The surface this nanobody covers on its target, a DUF4160 domain-containing protein, consists of a lysine-rich helical face and a neighboring strand with its adjoining loop. Every structure here is modeled, so each effect on binding is a prediction rather than a measurement.

Target: MPNYFTFLGLKLYFWSNEGNEPIHVHVAHGKPSLSSTKFWILSDGSCQQANNKGELSRKEIKLVTKFIVKNYDEICETWKDFYNLKEITFYK

Starting nanobody: DVQLQASGGGSVQAGGSLRLSCVASQNIVSDYIMGWYRQVPGSQRERVALIIDDVIRMAGSVEGRFTISRDNAKNSIYLQMNNLKPEDSAVYYCRAYLDDDYWGQGTQVTVSS

In silico complex, binder last:
Amino acid sequence: MPNYFTFLGLKLYFWSNEGNEPIHVHVAHGKPSLSSTKFWILSDGSCQQANNKGELSRKEIKLVTKFIVKNYDEICETWKDFYNLKEITFYK
Amino acid sequence: DVQLQASGGGSVQAGGSLRLSCVASQNIVSDYIMGWYRQVPGSQRERVALIIDDVIRMAGSVEGRFTISRDNAKNSIYLQMNNLKPEDSAVYYCRAYLDDDYWGQGTQVTVSS
């Protein structure tokens, strides 16, 4: 089962060691790296950019945001499945 | 600088309808996550509805009764509220956000039994 989503040349993924954190995704142009952009997945069905270390353009940020909102339920279920969790902690 | 102006609130009896409007001062409605939130004094604001492009997310408590929509030409979003209940009484706020975040001033909705 994939631990990431691919969208328009971007990869959205989870790190294997972050299951005790509030739900979030990392976004990068290529393979996962420490230089990725982070988005918190929020309890209200939206997301919030935590940083832009992956240097996404504003257009890319908009595309990622639309993708996250559109696929919110799948992202949440994938997070729970990936970390074997019963419930999600949200940043806010 | 973006300003959001919410309007359309008022008092209605239970079972009634209201339509809220939110007009943005700049052409952002097509590009931002737009939403309606509500707040009862002493509580946190809660999400009622979100819209971005053709994607809509509704709070479970209002699903089937409320509808969010937008008109990009008027730079506006709307909340059609049908079959209103006393628990829907709140100040309703519109919000526009992406990497920046804007809130309207709010409009009061009061539903009496």

Numbering runs sequentially along each chain, with no antibody scheme applied. Each variant is built on and compared with the incumbent, the best design so far.

## Variant 1: D99E

D99, in the binder's CDR3, forms a salt bridge with target R58, and D99E lengthens it by one carbon. Predicted binding is essentially unchanged, so the starting design stays. E99 only grazes target Q49 and I61, and the bridge is gone, as is the hydrogen bond from binder Y32 to R58. Neither link appears essential.

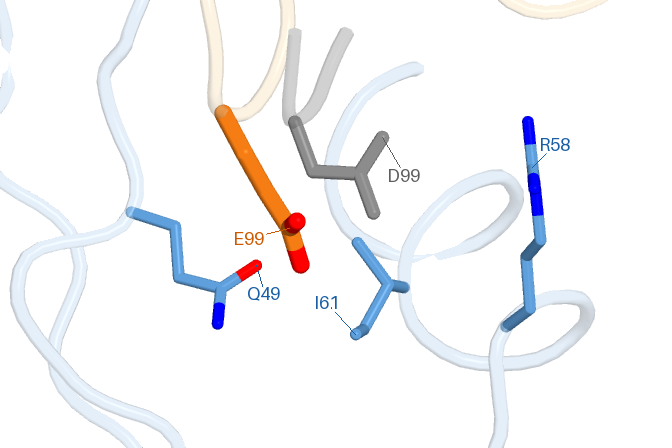
D99E near target Q49, R58 and I61, with the old side chain gray, the new one orange and target residues blue. Each close-up shows one of several predicted models, with close polar atoms joined by dashes; the text follows the consensus of the predictions, so the two can differ.

## Variant 2: S30E + L98R

S30 in CDR1 has no persistent contact with the target, while L98 in CDR3 rests against K62 and T65 on the target helix. With both edits, predicted affinity is higher, and this variant becomes the incumbent.

E30 forms a salt bridge and a backbone hydrogen bond with target K62, and R98 pairs backbone to backbone with target Q49. Binder D53 also meets K62, while Y32 and D99 lose their links to target R58. An added acid plausibly suits the basic helix, but this comparison cannot divide the credit between the edits.

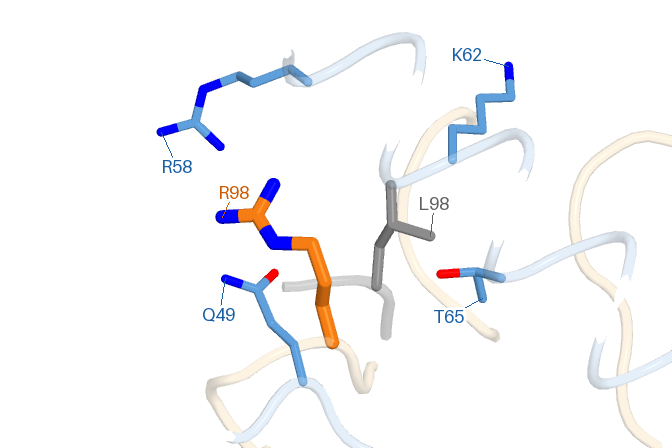
L98R with target Q49, R58, K62 and T65.

## Variant 3: L50F

L50 in CDR2 lies against target G45 and S46. The phenylalanine variant is predicted to bind better and takes over as the incumbent. F50 keeps both contacts and also reaches V69 on the target helix, which binder I52 leaves for K62. The E30 backbone hydrogen bond and the packing of binder Y37 on target D44 are lost. The larger nonpolar ring probably fills the space between strand and helix more completely.

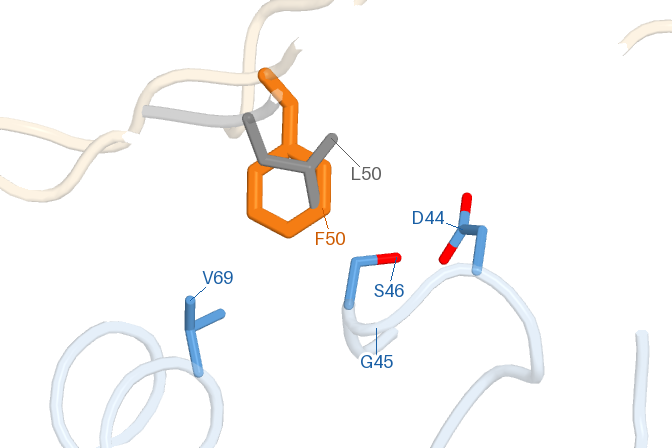
L50F with target D44, G45, S46 and V69.

## Variant 4: V55W + R57Y

In CDR2, V55 sits against target K66, V69 and K70, and R57 both touches V69 and hydrogen-bonds to its backbone. With aromatic residues at both positions, predicted binding is much weaker. No reliable binding arrangement emerges, so new contacts cannot be assigned. Crowding against the helix and loss of the arginine's hydrogen bond are both possible causes.

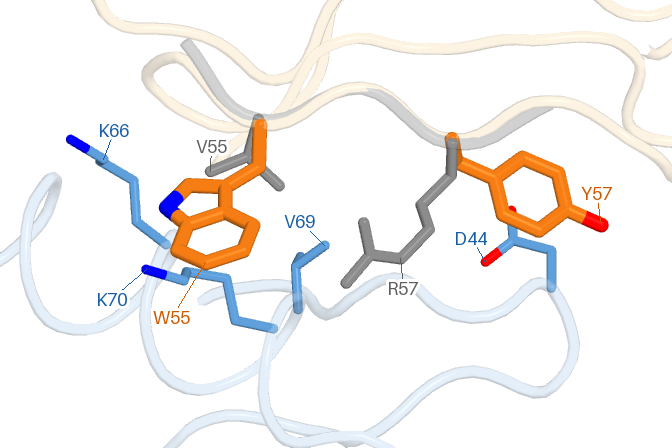
V55W + R57Y laid onto the incumbent's pose, with target D44, K66, V69 and K70.

## Variant 5: D54F

D54 in CDR2 forms a salt bridge with target K66. Replacing it with phenylalanine lowers predicted affinity. F54 finds no lasting partner, and although binder E30 and D53 gain contacts with target K62, I52 loses its own. The edit appears to trade a useful charge pair for a ring with nothing to lie against.

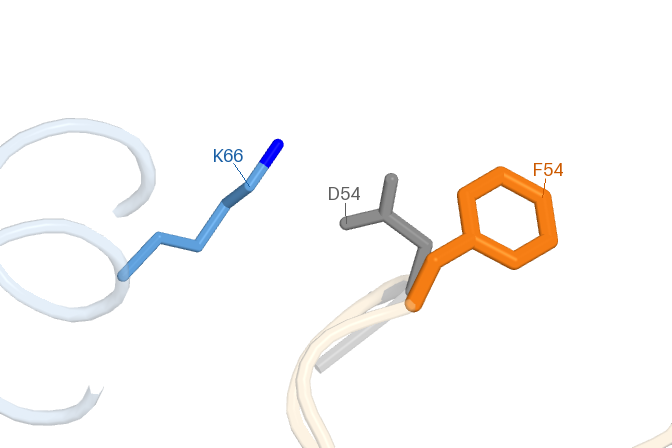
D54F with target K66.

## Variant 6: D101V

D101 in CDR3 pairs with K92, in a loop near the target's C-terminus. With valine there, predicted binding is sharply reduced. V101 merely brushes target Q48 and cannot replace the salt bridge. Binder R95 also ceases to sit near K92, but removing that like-charge encounter evidently does not compensate. The acid may serve both to hold K92 and to offset the positive charge nearby.

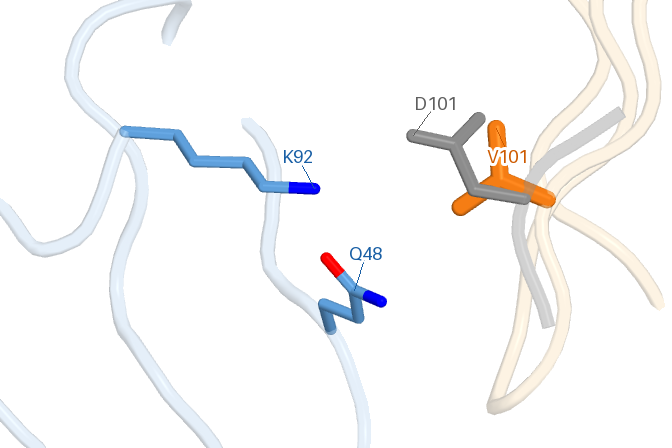
D101V with target Q48 and K92.

## Variant 7: F50Y + D100N

F50Y adds a hydroxyl to the CDR2 ring lying on target G45, S46 and V69, and D100N neutralizes a CDR3 residue that only skims target Q48. The variant is predicted to bind far worse.

Y50 retains the packing and adds a hydrogen bond to the G45 backbone, N100 remains peripheral, and binder I33 loses contact with target C47. These small differences do not explain so large a drop. Burying a hydroxyl or removing a negative charge could each be costly.

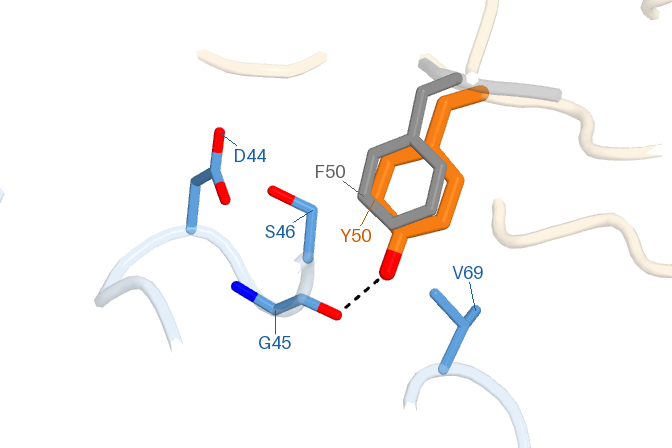
F50Y with target D44, G45, S46 and V69.

## Variant 8: F50Q

F50Q replaces the same ring, which spans the target's strand and helix, with a flexible amide. Predicted affinity is much lower. Q50 hydrogen-bonds to the backbone of target D44 but gives up the packing on G45, S46 and V69, and several neighboring contacts rearrange. A polar bond seems a poor substitute for nonpolar bulk here.

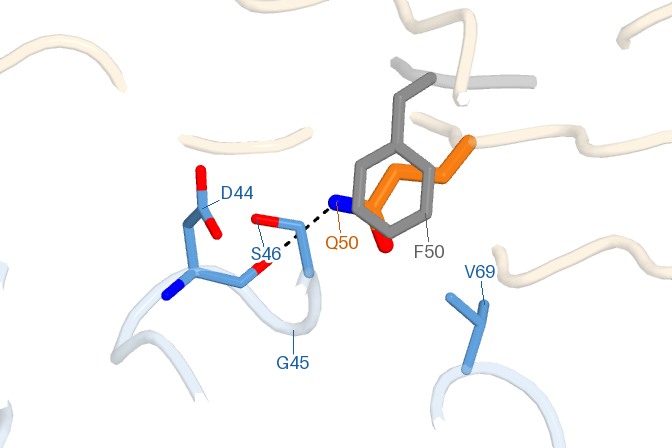
F50Q with target D44, G45, S46 and V69.

## Variant 9: I33L + I52E

I33 in CDR1 touches target C47 and T65, while I52 in CDR2 lies along target K62 and K66. After both edits, predicted binding is far weaker, and the model cannot place the nanobody with confidence. Glutamate might seem suited to two lysines, but their long hydrocarbon stems can also favor a nonpolar partner. Leucine's different branching could equally disturb the fit, so neither edit can be singled out.

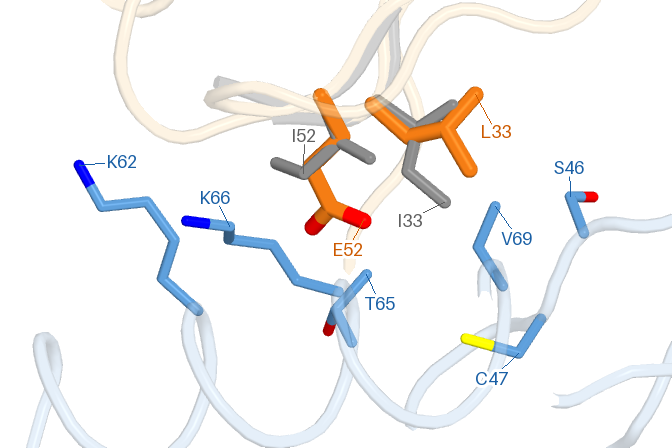
I33L + I52E laid onto the incumbent's pose, with target S46, C47, K62, T65, K66 and V69.

## Variant 10: R95I

R95, at the base of CDR3, forms a salt bridge with target D44 while sitting close to the like charge of target K92. With isoleucine, predicted binding is greatly reduced, and no dependable pose results. The bridge to D44 probably matters more than any repulsion from K92.

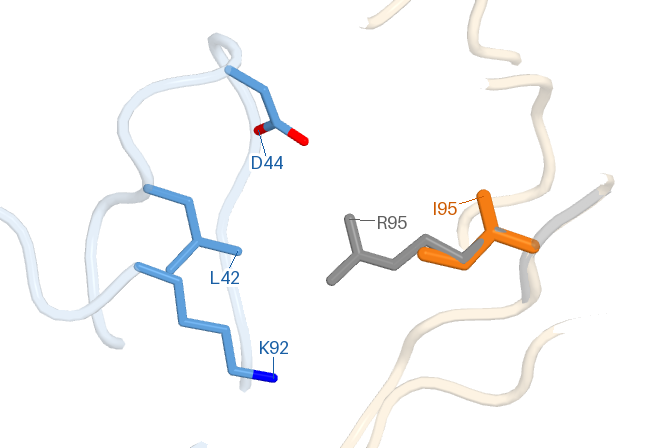
R95I laid onto the incumbent's pose, with target L42, D44 and K92.

## Variant 11: R95W

R95W exchanges the same partner of target D44 for a large aromatic side chain. This variant too is predicted to bind far worse and has no well-defined pose. Since neither a compact nor a bulky hydrophobic residue serves, the position likely depends on arginine's charge and reach.

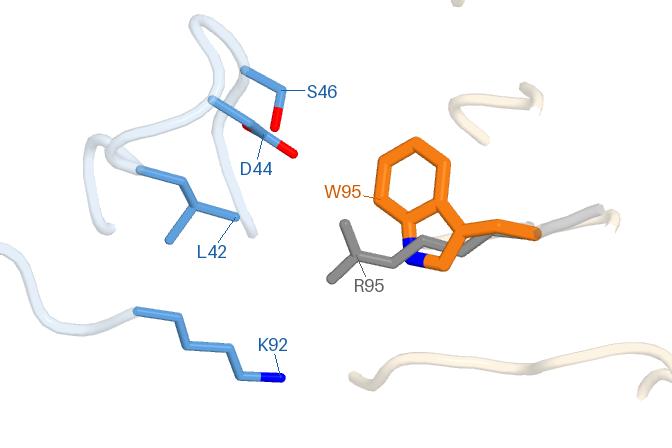
R95W laid onto the incumbent's pose, with target L42, D44, S46 and K92.

## Variant 12: F50H

F50H puts a smaller, polar ring where CDR2 meets target G45, S46 and V69. Predicted binding is weaker. H50 stays on G45 and S46 and hydrogen-bonds to the G45 backbone, but no longer reaches V69. Among other shifts, binder D31 loses its bridge to target K62 and binder R57 its bond to the V69 backbone. Retaining some packing may explain why histidine costs less than glutamine.

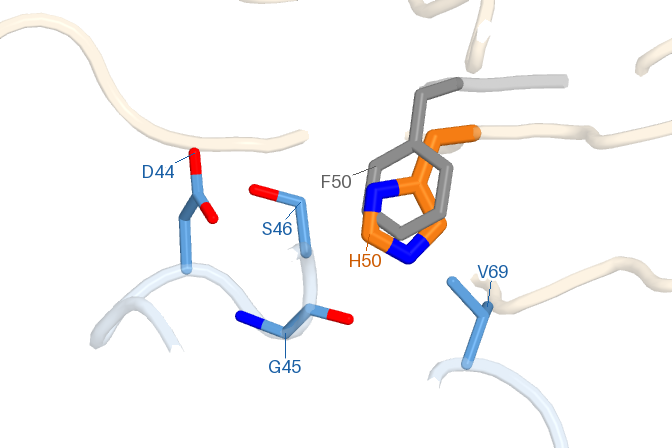
F50H with target D44, G45, S46 and V69.

## Variant 13: D31Q + R98L

D31 in CDR1 forms salt bridges with target R58 and K62. R98 in CDR3 touches target I61 and pairs with the backbone of target Q49. When both become neutral residues, predicted affinity is far lower.

The nanobody shifts, with Q31 making a backbone hydrogen bond to target K66 and L98 lying on K62 and K66. Binder E30 loses its bridge to K62, and I33 moves from target C47 and T65 to V69. The original alignment appears to depend on one or both of the replaced residues.

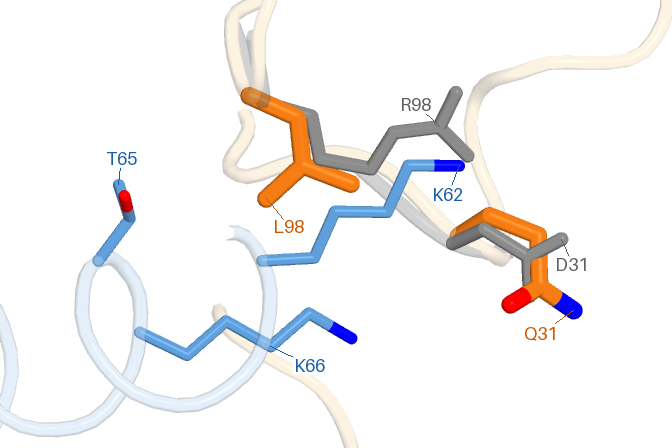
D31Q + R98L with the old binder laid onto the new pose, showing target K62, T65 and K66.

## Variant 14: R57W

R57 in CDR2 lies on target V69 and donates a hydrogen bond to its backbone. With tryptophan as the only edit, predicted binding is much weaker, and the nanobody's placement becomes uncertain. Losing this arginine can therefore be damaging even with V55 intact. A rigid ring probably cannot reproduce its flexible approach to the helix backbone.

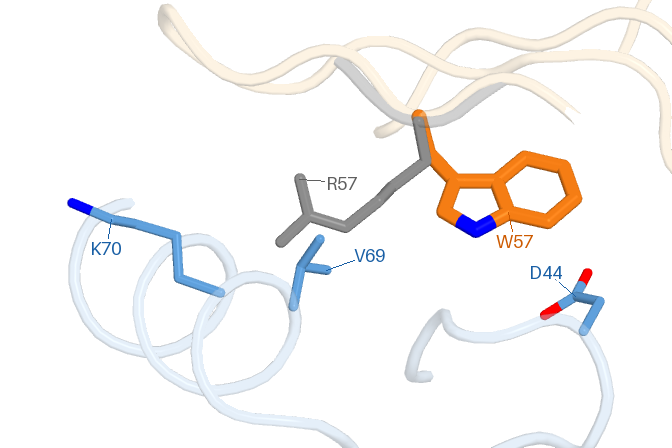
R57W laid onto the incumbent's pose, with target D44, V69 and K70.

## Variant 15: R98L

R98L alone restores the starting leucine at the CDR3 position that contacts target Q49 and I61. Predicted binding is reduced. The pose shifts again as L98 settles on target K62, T65 and K66, and the salt bridges from binder E30 to K62 and D31 to R58 disappear.

Arginine thus contributes in its own right, perhaps by letting the loop lie against the target strand where leucine draws it toward the helix. The drop is smaller than with D31Q + R98L, suggesting that the acid at position 31 also matters.

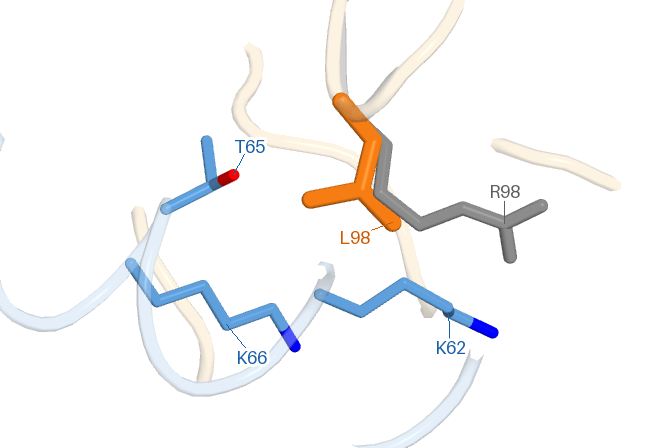
R98L with the old binder laid onto the new pose, showing target K62, T65 and K66.

## Variant 16: R98Y

R98Y places an aromatic ring at this same site beside target Q49 and I61. The variant is predicted to bind much worse, and no trustworthy pose is found. Although the bond to Q49 involves only backbone atoms, the side chain may determine whether the loop can adopt the shape needed to make it.

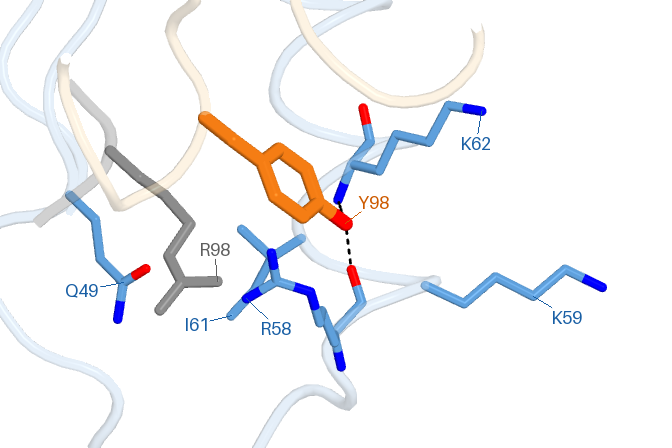
R98Y with target Q49, R58, K59, I61 and K62.

## Variant 17: Y97I

Y97 in CDR3 rests on target S46 and hydrogen-bonds to it. With isoleucine, predicted affinity is far higher, making this variant the incumbent.

I97 lies against target Q48 instead. Binder I33 moves from target C47 onto S46, and framework residue Y37 regains its packing on target D44. The smaller, branched side chain may let the nanobody sit more snugly along the strand, a benefit that would outweigh the lost hydrogen bond.

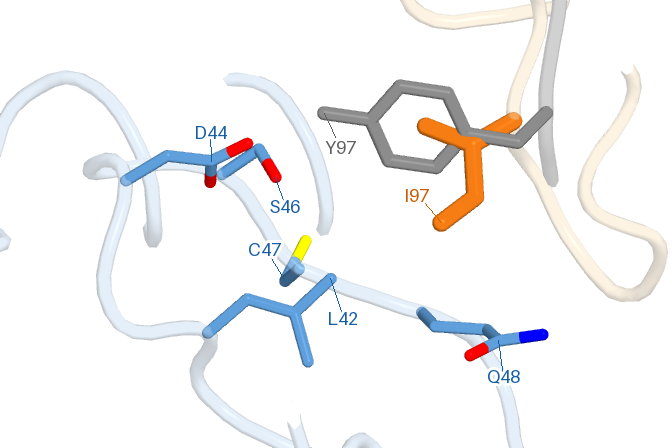
Y97I with target L42, D44, S46, C47 and Q48.

## Variant 18: D31E

D31 in CDR1 lies against target R58 and forms salt bridges with both R58 and K62. Lengthening it to glutamate leaves predicted binding about the same, and the incumbent stands. E31 keeps only the bridge to R58. Charge seems to matter more here than exact length, possibly because binder E30 also engages these basic residues.

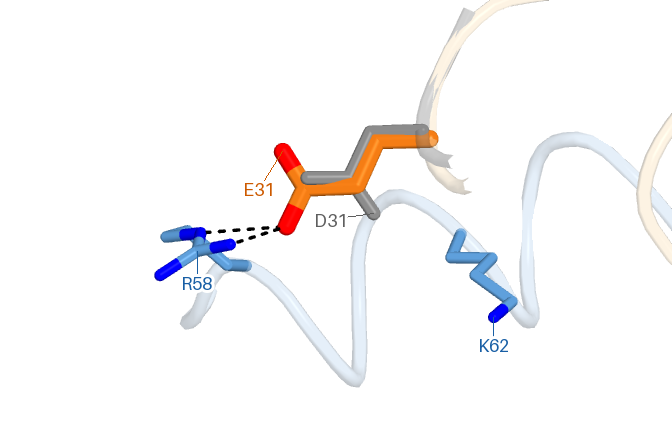
D31E with target R58 and K62.

## What the target favors

The best design overall carries S30E + L50F + Y97I + L98R. It is predicted to bind far better than the starting nanobody, with a confidently modeled interface.

Final nanobody: DVQLQASGGGSVQAGGSLRLSCVASQNIVEDYIMGWYRQVPGSQRERVAFIIDDVIRMAGSVEGRFTISRDNAKNSIYLQMNNLKPEDSAVYYCRAIRDDDYWGQGTQVTVSS

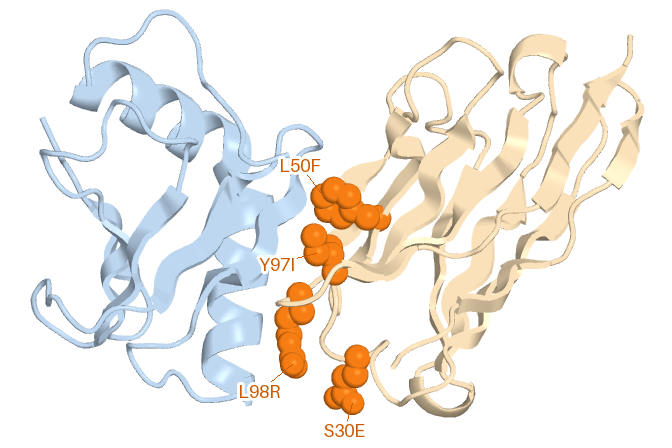
The final complex, with the target pale blue, the binder pale orange and side chains that differ from the start shown as orange spheres.

The predictions favor acids facing the target's basic residues: binder E30 and D31 at R58 and K62, D53 and D54 at K66, and D101 at K92. Position 31 accepts either acid, whereas hydrophobic replacements at 54 and 101 weaken predicted binding. Target D44 calls for the opposite charge, supplied by binder R95, with hydrogen bonds from framework residues Y37 and R47.

Between these charged sites, the models favor well-fitted nonpolar side chains: phenylalanine at 50 spanning target G45, S46 and V69, and isoleucine at 97 against target Q48. Binder I33, I52 and V55 complete the packing, though they are only tested in paired edits. Arginine is preferred at 57, by the backbone of target V69, and at 98, where the binder's backbone pairs with target Q49.

The predictions argue against aromatic replacements at 57, 95 and 98, polar residues at 50, and giving up close packing for the sake of an extra hydrogen bond.